# Mutating a minibinder against a SnoaL-like domain-containing protein

Target, a SnoaL-like domain-containing protein from Actinomycetes: MSDVAAILTGMDRHDGARQRTERAAREHVAAFNAHDTARLLAGFTADARWATGQDVFVGTAALADVFDAGLWALDPALEVLSLVVGEDRAAAELRETLTFDGEVRTFTVAVFLDVDGDGLIRRGRVYREGSADLD

Starting minibinder, 72 residues: MSRYIHFEPLEGLTGEELKELVDEYRSTPKSMIISVKIDGKWREIEEIPEDELQRIIDSPDEYDVAVTRYDF

Predicted complex (target, then binder):
């Protein structure tokens, strides 16, 4: 393998990892918007850690209950506003809508996803932005 | 300016504790969701008939209960 061929092979591996990571992030959003718990959890490692607000959930069983017992009742939806993709991490700015007692409320959310070599999310961290809504 | 949704599975509830929680839910502005797992599926207490809810309150250790609290 020539030096040029080795460089080009290395570039292909990096592009493949970024593509895998982007697919994981976009599938996460799609499964979330379908309110499909089984589909959503299939995108996580069995021991994944998920942080939102003051809570950290560990494992897919704990995550299933967060969605099934709580979050789906708020009829949530996510729109990707921007997405930054590395080889093993994605960061997304999302518009999130939630429905409380028939009233729709909108937030900007940032999410950071660590994705393993199999395309599974092993860590996620969610920040809900509130400062833009003070007015 | 914090906005949050907090999910808490409740274990070891007495019937008195569950009744107090339901009373809180019914007497305050909406700030929470109470769910009970029935036949493998989470149901909000608003969707549970009163006689069935009373049976749950009478035997809470037979059910999974969870609360989602929010402040928006």
């Amino acid at each position: 393998m020539s030096d040029v061929a080795a460089i080009l092979t290395g570039m292909d591996r990096h592009d493949g990892a970024r593509q895998r990571t982007e697919r994981a992030a976009r599938e996460h959003v799609a499964a979330f918007n379908a309110h499909d718990t089984a589909r959503l959890l299939a995108g996580f490692t069995a021991d994944a850690r998920w942080a939102t607000g003051q809570d950290v959930f560990v494992g897919t069983a704990a995550l299933a209950d967060v969605f099934d017992a709580g979050l789906w009742a708020l009829d949530p939806a996510l729109e990707v506003l921007s997405l930054v993709v590395g080889e093993d991490r994605a960061a997304a700015e999302l518009r999130e809508t939630l429905t409380f007692d028939g009233e729709v409320r909108t937030f900007t959310v940032a999410v950071f996803l660590d994705v393993d070599g199999d395309g599974l999310i092993r860590r996620g961290r969610v920040y809900r932005e509130g400062s833009a809504d003070l007015d | 300016m914090s906005r949050y949704i907090h999910f808490e599975p409740l274990e070891g509830l007495t019937g008195e504790e569950l009744k107090e929680l339901v009373d809180e839910y019914r007497s305050t502005p909406k700030s929470m969701i109470i769910s009970v797992k029935i036949d493998g599926k989470w149901r909000e207490i608003e969707e549970i008939p009163e006689d069935e809810l009373q049976r749950i309150i009478d035997s809470p250790d037979e059910y999974d209960v969870a609360v989602t609290r929010y402040d928006f």

The site on the target includes a helical stretch from Asp65 to Leu74, the strand residues Asp55 and Phe57, a strand-loop-strand segment from Leu98 to Phe107, and the region around Arg128. At the start, binder Phe7, Ser35 and Trp42 lie against the helical stretch, while binder Tyr70 and Phe72 reach toward target Phe100. All structures and binding effects here are model predictions, and experiments might show something different.

Each variant is made from, and compared with, the best design so far, called the parent sequence. Mutations always refer to the binder.

## 1. p.Tyr70Phe

The predicted effect of p.Tyr70Phe is positive. This residue in the fourth strand rests against target Leu74 and Phe100 with either ring. Removing the hydroxyl plausibly suits these nonpolar neighbours, since shielding a polar group from water is costly without a hydrogen-bond partner. Binder Lys30 loses its salt bridge to target Asp101, but the variant still becomes the parent sequence.

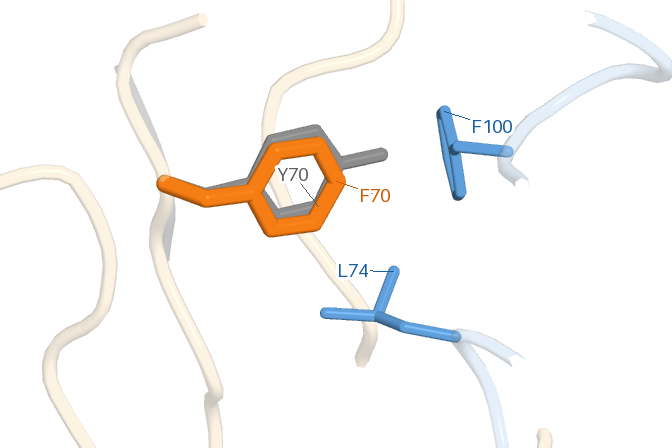
The p.Tyr70Phe mutation, with the old side chain in gray, the new one in orange, and target Leu74 and Phe100 in blue. Here and below, any dashes link polar atoms that lie close in one sampled model; some don't hold up in repeat predictions, and the text doesn't count them.

## 2. p.Phe7Lys

Computed binding goes down sharply with p.Phe7Lys. In the parent sequence, this first-strand ring contacts target Phe57, Asp65, Val66 and Ala69. The variant cannot be placed reliably on the target, so its contacts are unknown. A charged, flexible chain probably cannot replace a ring on this largely nonpolar patch, even with an aspartate nearby. Phe7 stays.

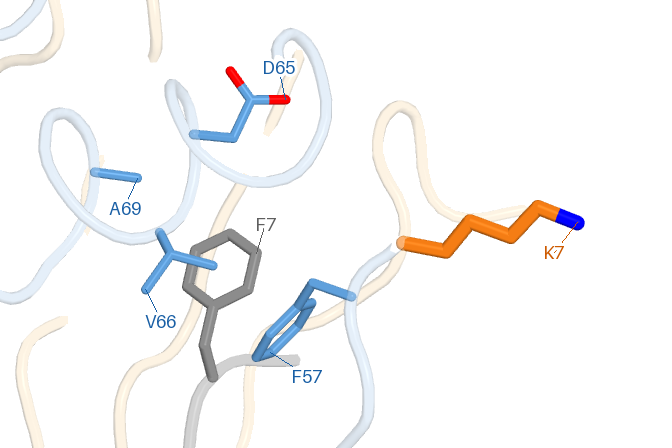
The p.Phe7Lys variant overlaid on the parent's pose, with target Phe57, Asp65, Val66 and Ala69.

## 3. p.Ile5Phe

The mutation p.Ile5Phe is predicted to improve binding. Ile5, in the first strand, only grazes target Leu71, Leu74, Leu98 and Arg128, whereas phenylalanine settles against Leu71 and Arg128. Binder Phe7 also gains a backbone hydrogen bond to target Asp55 and contact with target Gly70. The larger side chain seems to fill spare room and seat the strand better, and it is carried forward.

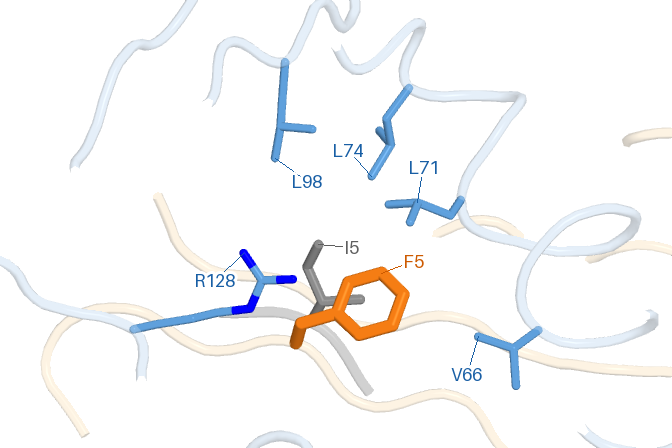
The p.Ile5Phe mutation among target Val66, Leu71, Leu74, Leu98 and Arg128.

## 4. p.Arg3Phe

With p.Arg3Phe, the design is a poorer predicted binder. Arg3, in the N-terminal loop, lies against target Arg128 in the parent sequence, while the new ring meets target Thr52 instead. The backbone hydrogen bond from binder Phe7 to target Asp55 disappears, suggesting a less favorable seating of the first strand. The parent sequence is unchanged.

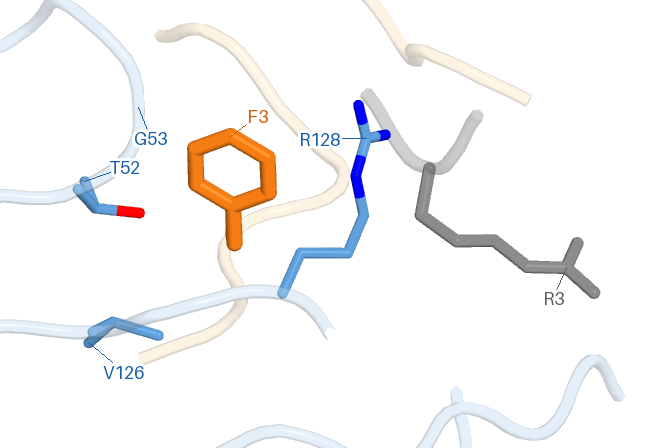
The p.Arg3Phe mutation, with the old binder overlaid on the new pose, near target Thr52, Gly53, Val126 and Arg128.

## 5. p.Arg3Phe + p.Pro9Lys

Computed binding goes up with p.Arg3Phe + p.Pro9Lys. Pro9, in the first strand, has no stable target contact, but lysine forms a salt bridge with target Asp65. Phe3 now reaches target Leu98 and Phe107 as well as Arg128, and binder Phe5 gains contact with target Leu74.

Because p.Arg3Phe alone is unfavorable, adding Lys9 is what turns the result around. Whether Phe3 helps once the lysine is present remains untested. Both mutations are kept.

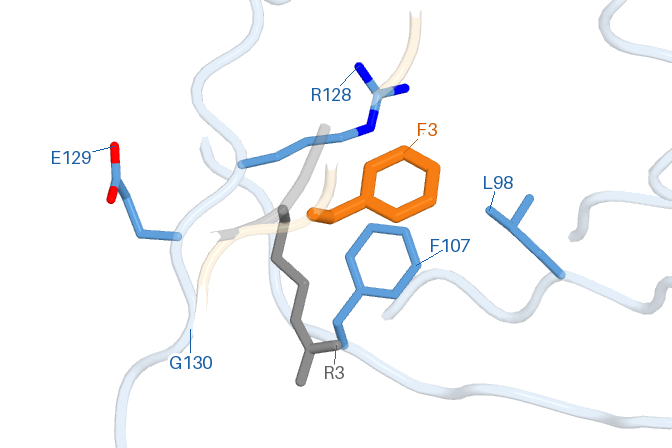
The p.Arg3Phe mutation beside target Leu98, Phe107, Arg128, Glu129 and Gly130.

## 6. p.Met1Ser + p.Phe72Met

The pair p.Met1Ser + p.Phe72Met gives a better predicted binder. Ser1 only brushes the target, giving up the backbone hydrogen bond between Met1 and target Gly130. At the other terminus, Phe72 contacts target Leu74, Leu98 and Arg105, with a backbone hydrogen bond to the arginine. Met72 loses that bond and Leu74 but adds target Thr99, Phe100 and Glu103. Binder Lys30 also comes to rest against Glu103.

Flexible methionine may follow this surface more closely, although neither mutation is tested alone. Both enter the parent sequence.

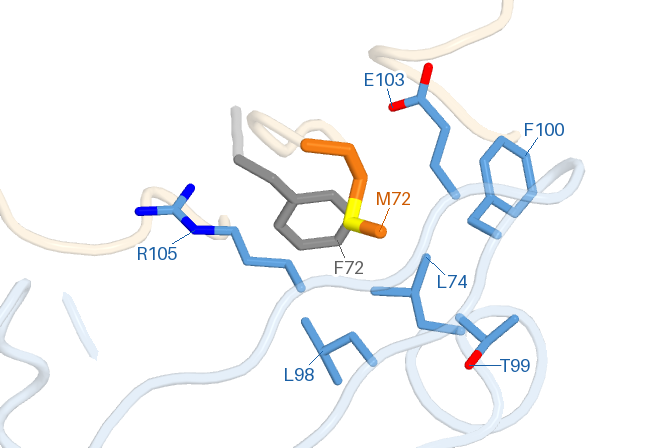
The p.Phe72Met mutation with target Leu74, Leu98, Thr99, Phe100, Glu103 and Arg105.

## 7. p.Thr28Asp + p.Arg43Lys

Together, p.Thr28Asp + p.Arg43Lys are predicted to impair binding. Neither loop position 28 nor third-strand position 43 touches the target consistently, before or after. Elsewhere, binder Lys30 loses its packing and salt bridge with target Glu103, and binder Ile33 parts from target Phe100. The effect may be indirect, and the contacts do not reveal which mutation causes it. Neither is kept.

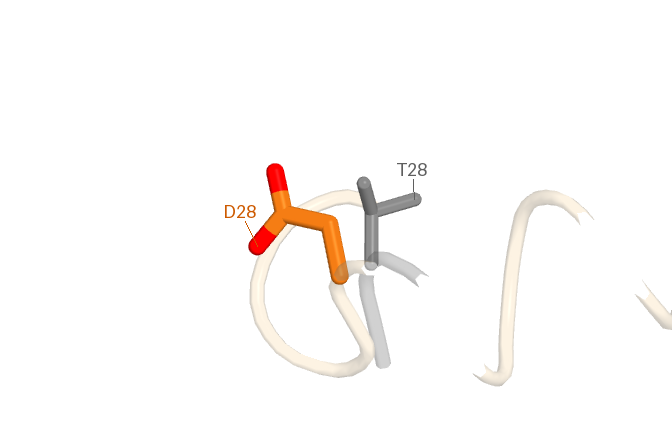
The p.Thr28Asp mutation, with no target residue near enough to draw.

## 8. p.Leu13Ile + p.Ser31Asn

Computed binding is about the same with p.Leu13Ile + p.Ser31Asn. Both are conservative changes in loops that make no lasting contact with the target. Binder Lys30 trades its interactions with target Glu103 for contact with target Phe100, with no evident net benefit. The parent sequence stands.

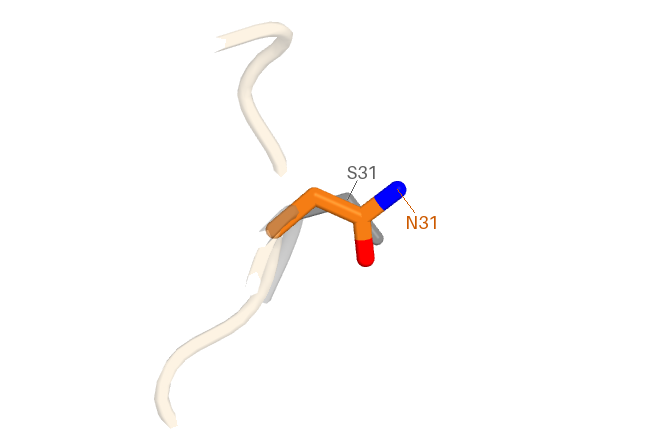
The p.Ser31Asn mutation, with no target residue within drawing range.

## 9. p.Met72Glu

For p.Met72Glu, the predicted effect is negative. Glutamate forms a salt bridge with target Arg105 but gives up methionine's packing against target Leu98, Thr99, Phe100, Glu103 and Arg105. Binder Lys30 and Ile33 also lose packing, while binder Glu44 picks up target Ala73. The charge pair apparently cannot repay the loss of broad coverage, so Met72 remains.

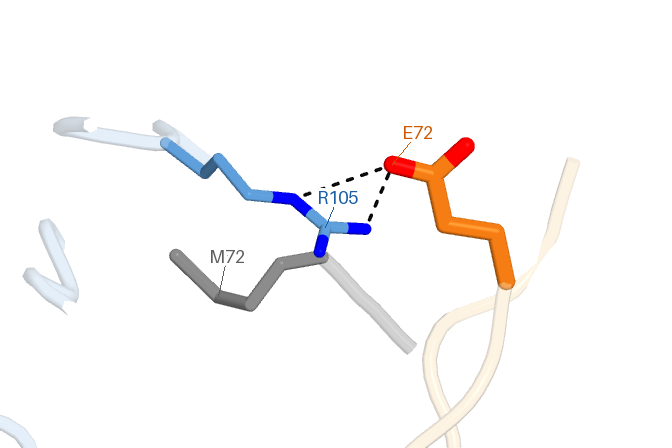
The p.Met72Glu mutation and target Arg105, with the old binder overlaid on the new pose.

## 10. p.Lys9Pro

The reversion p.Lys9Pro is predicted to impair binding. Proline loses both the packing and the salt bridge with target Asp65, and a new salt bridge between binder Lys30 and target Asp101 does not make up for them. This isolates the value of Lys9, which is retained. Charge pairing is a likely reason, though proline also tends to fit strands poorly.

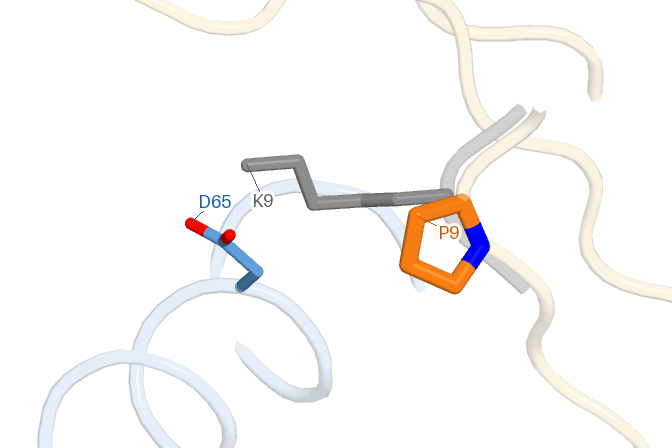
The p.Lys9Pro mutation next to target Asp65.

## 11. p.Trp42Lys

The p.Trp42Lys variant is a far poorer predicted binder. Trp42, in the third strand, hydrogen-bonds to target Asp65 and lies across Asp65, Asp68 and Ala69. With lysine, no dependable bound arrangement emerges. A positive charge might seem suited to these aspartates, but the helix appears to need the broad indole surface and its hydrogen bond. The mutation is discarded.

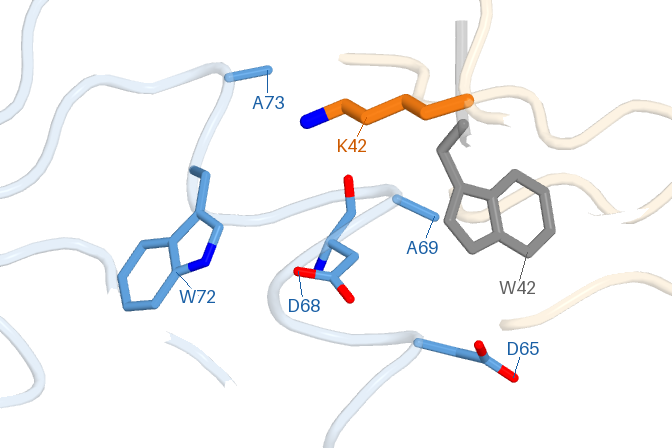
The p.Trp42Lys variant overlaid on the parent's pose, with target Asp65, Asp68, Ala69, Trp72 and Ala73.

## 12. p.Ser35Met + p.Phe70Ile

Computed binding goes down with p.Ser35Met + p.Phe70Ile. In the second strand, Met35 still touches target Ala69 but lacks serine's hydrogen bond to its backbone. Ile70 keeps the ring's partners, target Leu74 and Phe100. Binder Phe7 loses its backbone bond to target Asp55, and binder Lys30 disengages from target Glu103. The missing hydroxyl, the missing ring or both could be responsible. Neither mutation is adopted.

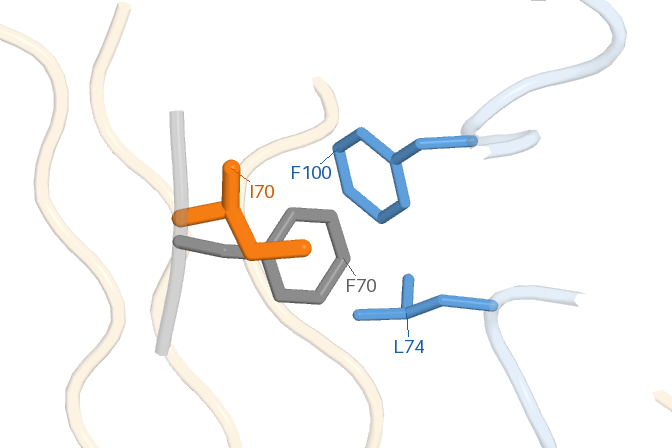
The p.Phe70Ile mutation against target Leu74 and Phe100.

## 13. p.Ser31Asn

On its own, p.Ser31Asn has an essentially neutral predicted effect. Neither side chain engages the target steadily from this loop, and binder Lys30's lost packing against target Glu103 seems to matter little. The result agrees with variant 8, and the parent sequence keeps Ser31.

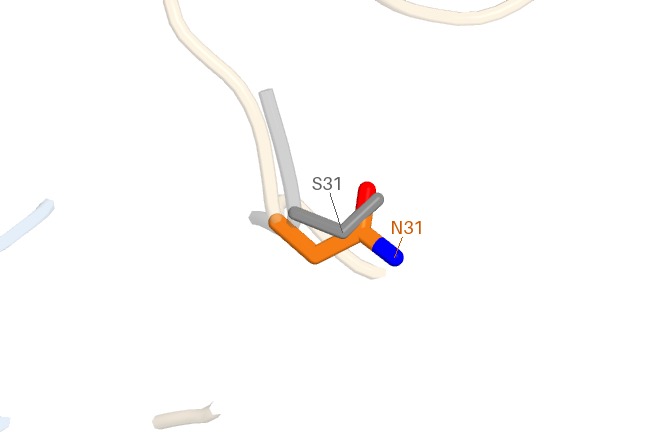
The p.Ser31Asn mutation, with no target residue close enough to appear.

## 14. p.Phe7Met + p.Met72Trp

The predicted effect of p.Phe7Met + p.Met72Trp is negative. Met7 preserves the backbone bond to target Asp55 and contact with target Asp65 and Val66, but no longer reaches Phe57, Ala69 or Gly70. Trp72 keeps methionine's partners and adds hydrogen bonds to target Glu103 and, through its backbone, Arg105. Binder Lys30 shifts its packing from target Glu103 to Phe100. Reduced coverage at position 7 looks the likelier cause, but the pair does not isolate it. Both mutations are dropped.

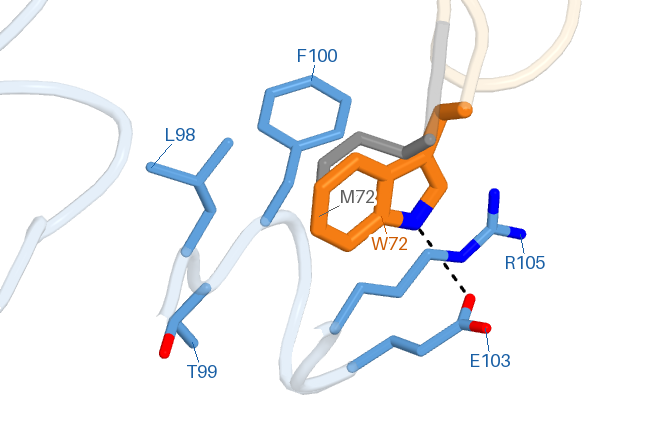
The p.Met72Trp mutation with target Leu98, Thr99, Phe100, Glu103 and Arg105.

## 15. p.Phe3Ala + p.Ser35Phe

Combining p.Phe3Ala + p.Ser35Phe is predicted to impair binding severely. In the parent sequence, Phe3 covers target Leu98, Arg105, Phe107 and Arg128, and Ser35 hydrogen-bonds to the backbone of target Ala69. The variant's placement is too uncertain to assign contacts. Alanine may leave a gap while the new ring crowds the target helix, but their effects cannot be separated. Neither is carried forward.

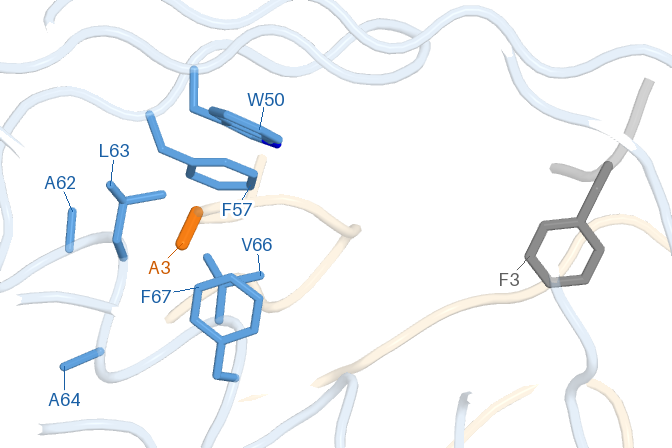
The p.Phe3Ala mutation, with the variant overlaid on the parent's pose, and target Trp50, Phe57 and Ala62 through Phe67.

## 16. p.Asp71Asn

With p.Asp71Asn, computed binding goes up. This residue in the C-terminal loop keeps its backbone hydrogen bond to target Arg105, while its side chain exchanges a salt bridge for a hydrogen bond to the same arginine. The contacts alone do not explain the gain. A neutral amide may be cheaper to remove from water, or better tolerated by an acidic target. The mutation is kept.

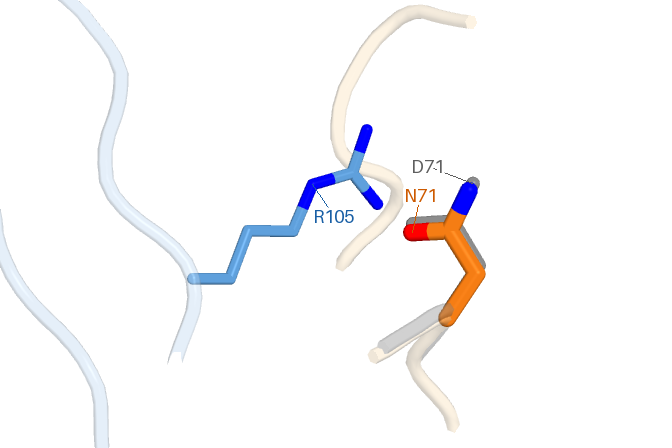
The p.Asp71Asn mutation beside target Arg105.

## The resulting design

Variant 16 is the best design overall and a far better predicted binder than the start, with a confidently modelled interface. It carries p.Met1Ser + p.Arg3Phe + p.Ile5Phe + p.Pro9Lys + p.Tyr70Phe + p.Asp71Asn + p.Phe72Met.

Final sequence: SSFYFHFEKLEGLTGEELKELVDEYRSTPKSMIISVKIDGKWREIEEIPEDELQRIIDSPDEYDVAVTRFNM

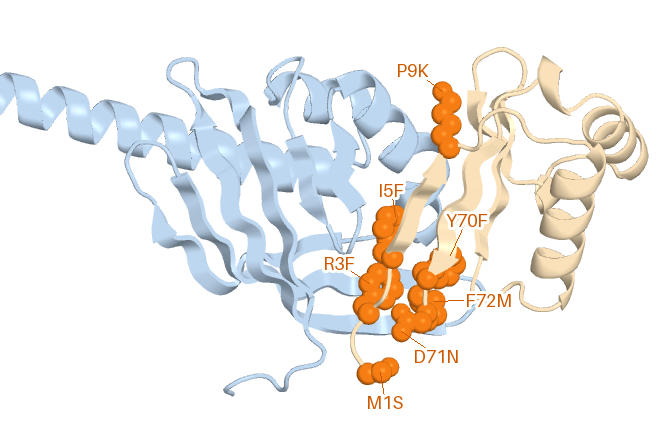
The whole final complex, with the target in pale blue, the binder in pale orange, and side chains that differ from the start as orange spheres.

## What this target wants from a binder

The predictions favor aromatic side chains along the target's helical stretch. Binder Phe7 covers the patch around target Phe57, Val66 and Ala69, and binder Trp42 lies over target Asp65, Asp68 and Ala69. Phenylalanine is also preferred to isoleucine at binder position 5, beside target Leu71, and to tyrosine at position 70, beside target Leu74 and Phe100.

Around these rings, the favored polar residues are binder Lys9, paired with target Asp65, and neutral binder Asn71, hydrogen-bonded to target Arg105. The best design also has a small hydrogen-bond donor, Ser35, against the helix, and hydrophobic Phe3 and Met72 around target Leu98. Support for Ser35 and Phe3 comes only from paired mutations, and Phe3 is unfavorable when introduced without Lys9.

The predictions argue most strongly against replacing the binder's rings at positions 7 and 42 with lysine. They also disfavor proline at 9, glutamate at 72 and, less certainly, bulk at 35. In these variants, a new salt bridge helps computed binding when it adds to hydrophobic packing, but not when it replaces it.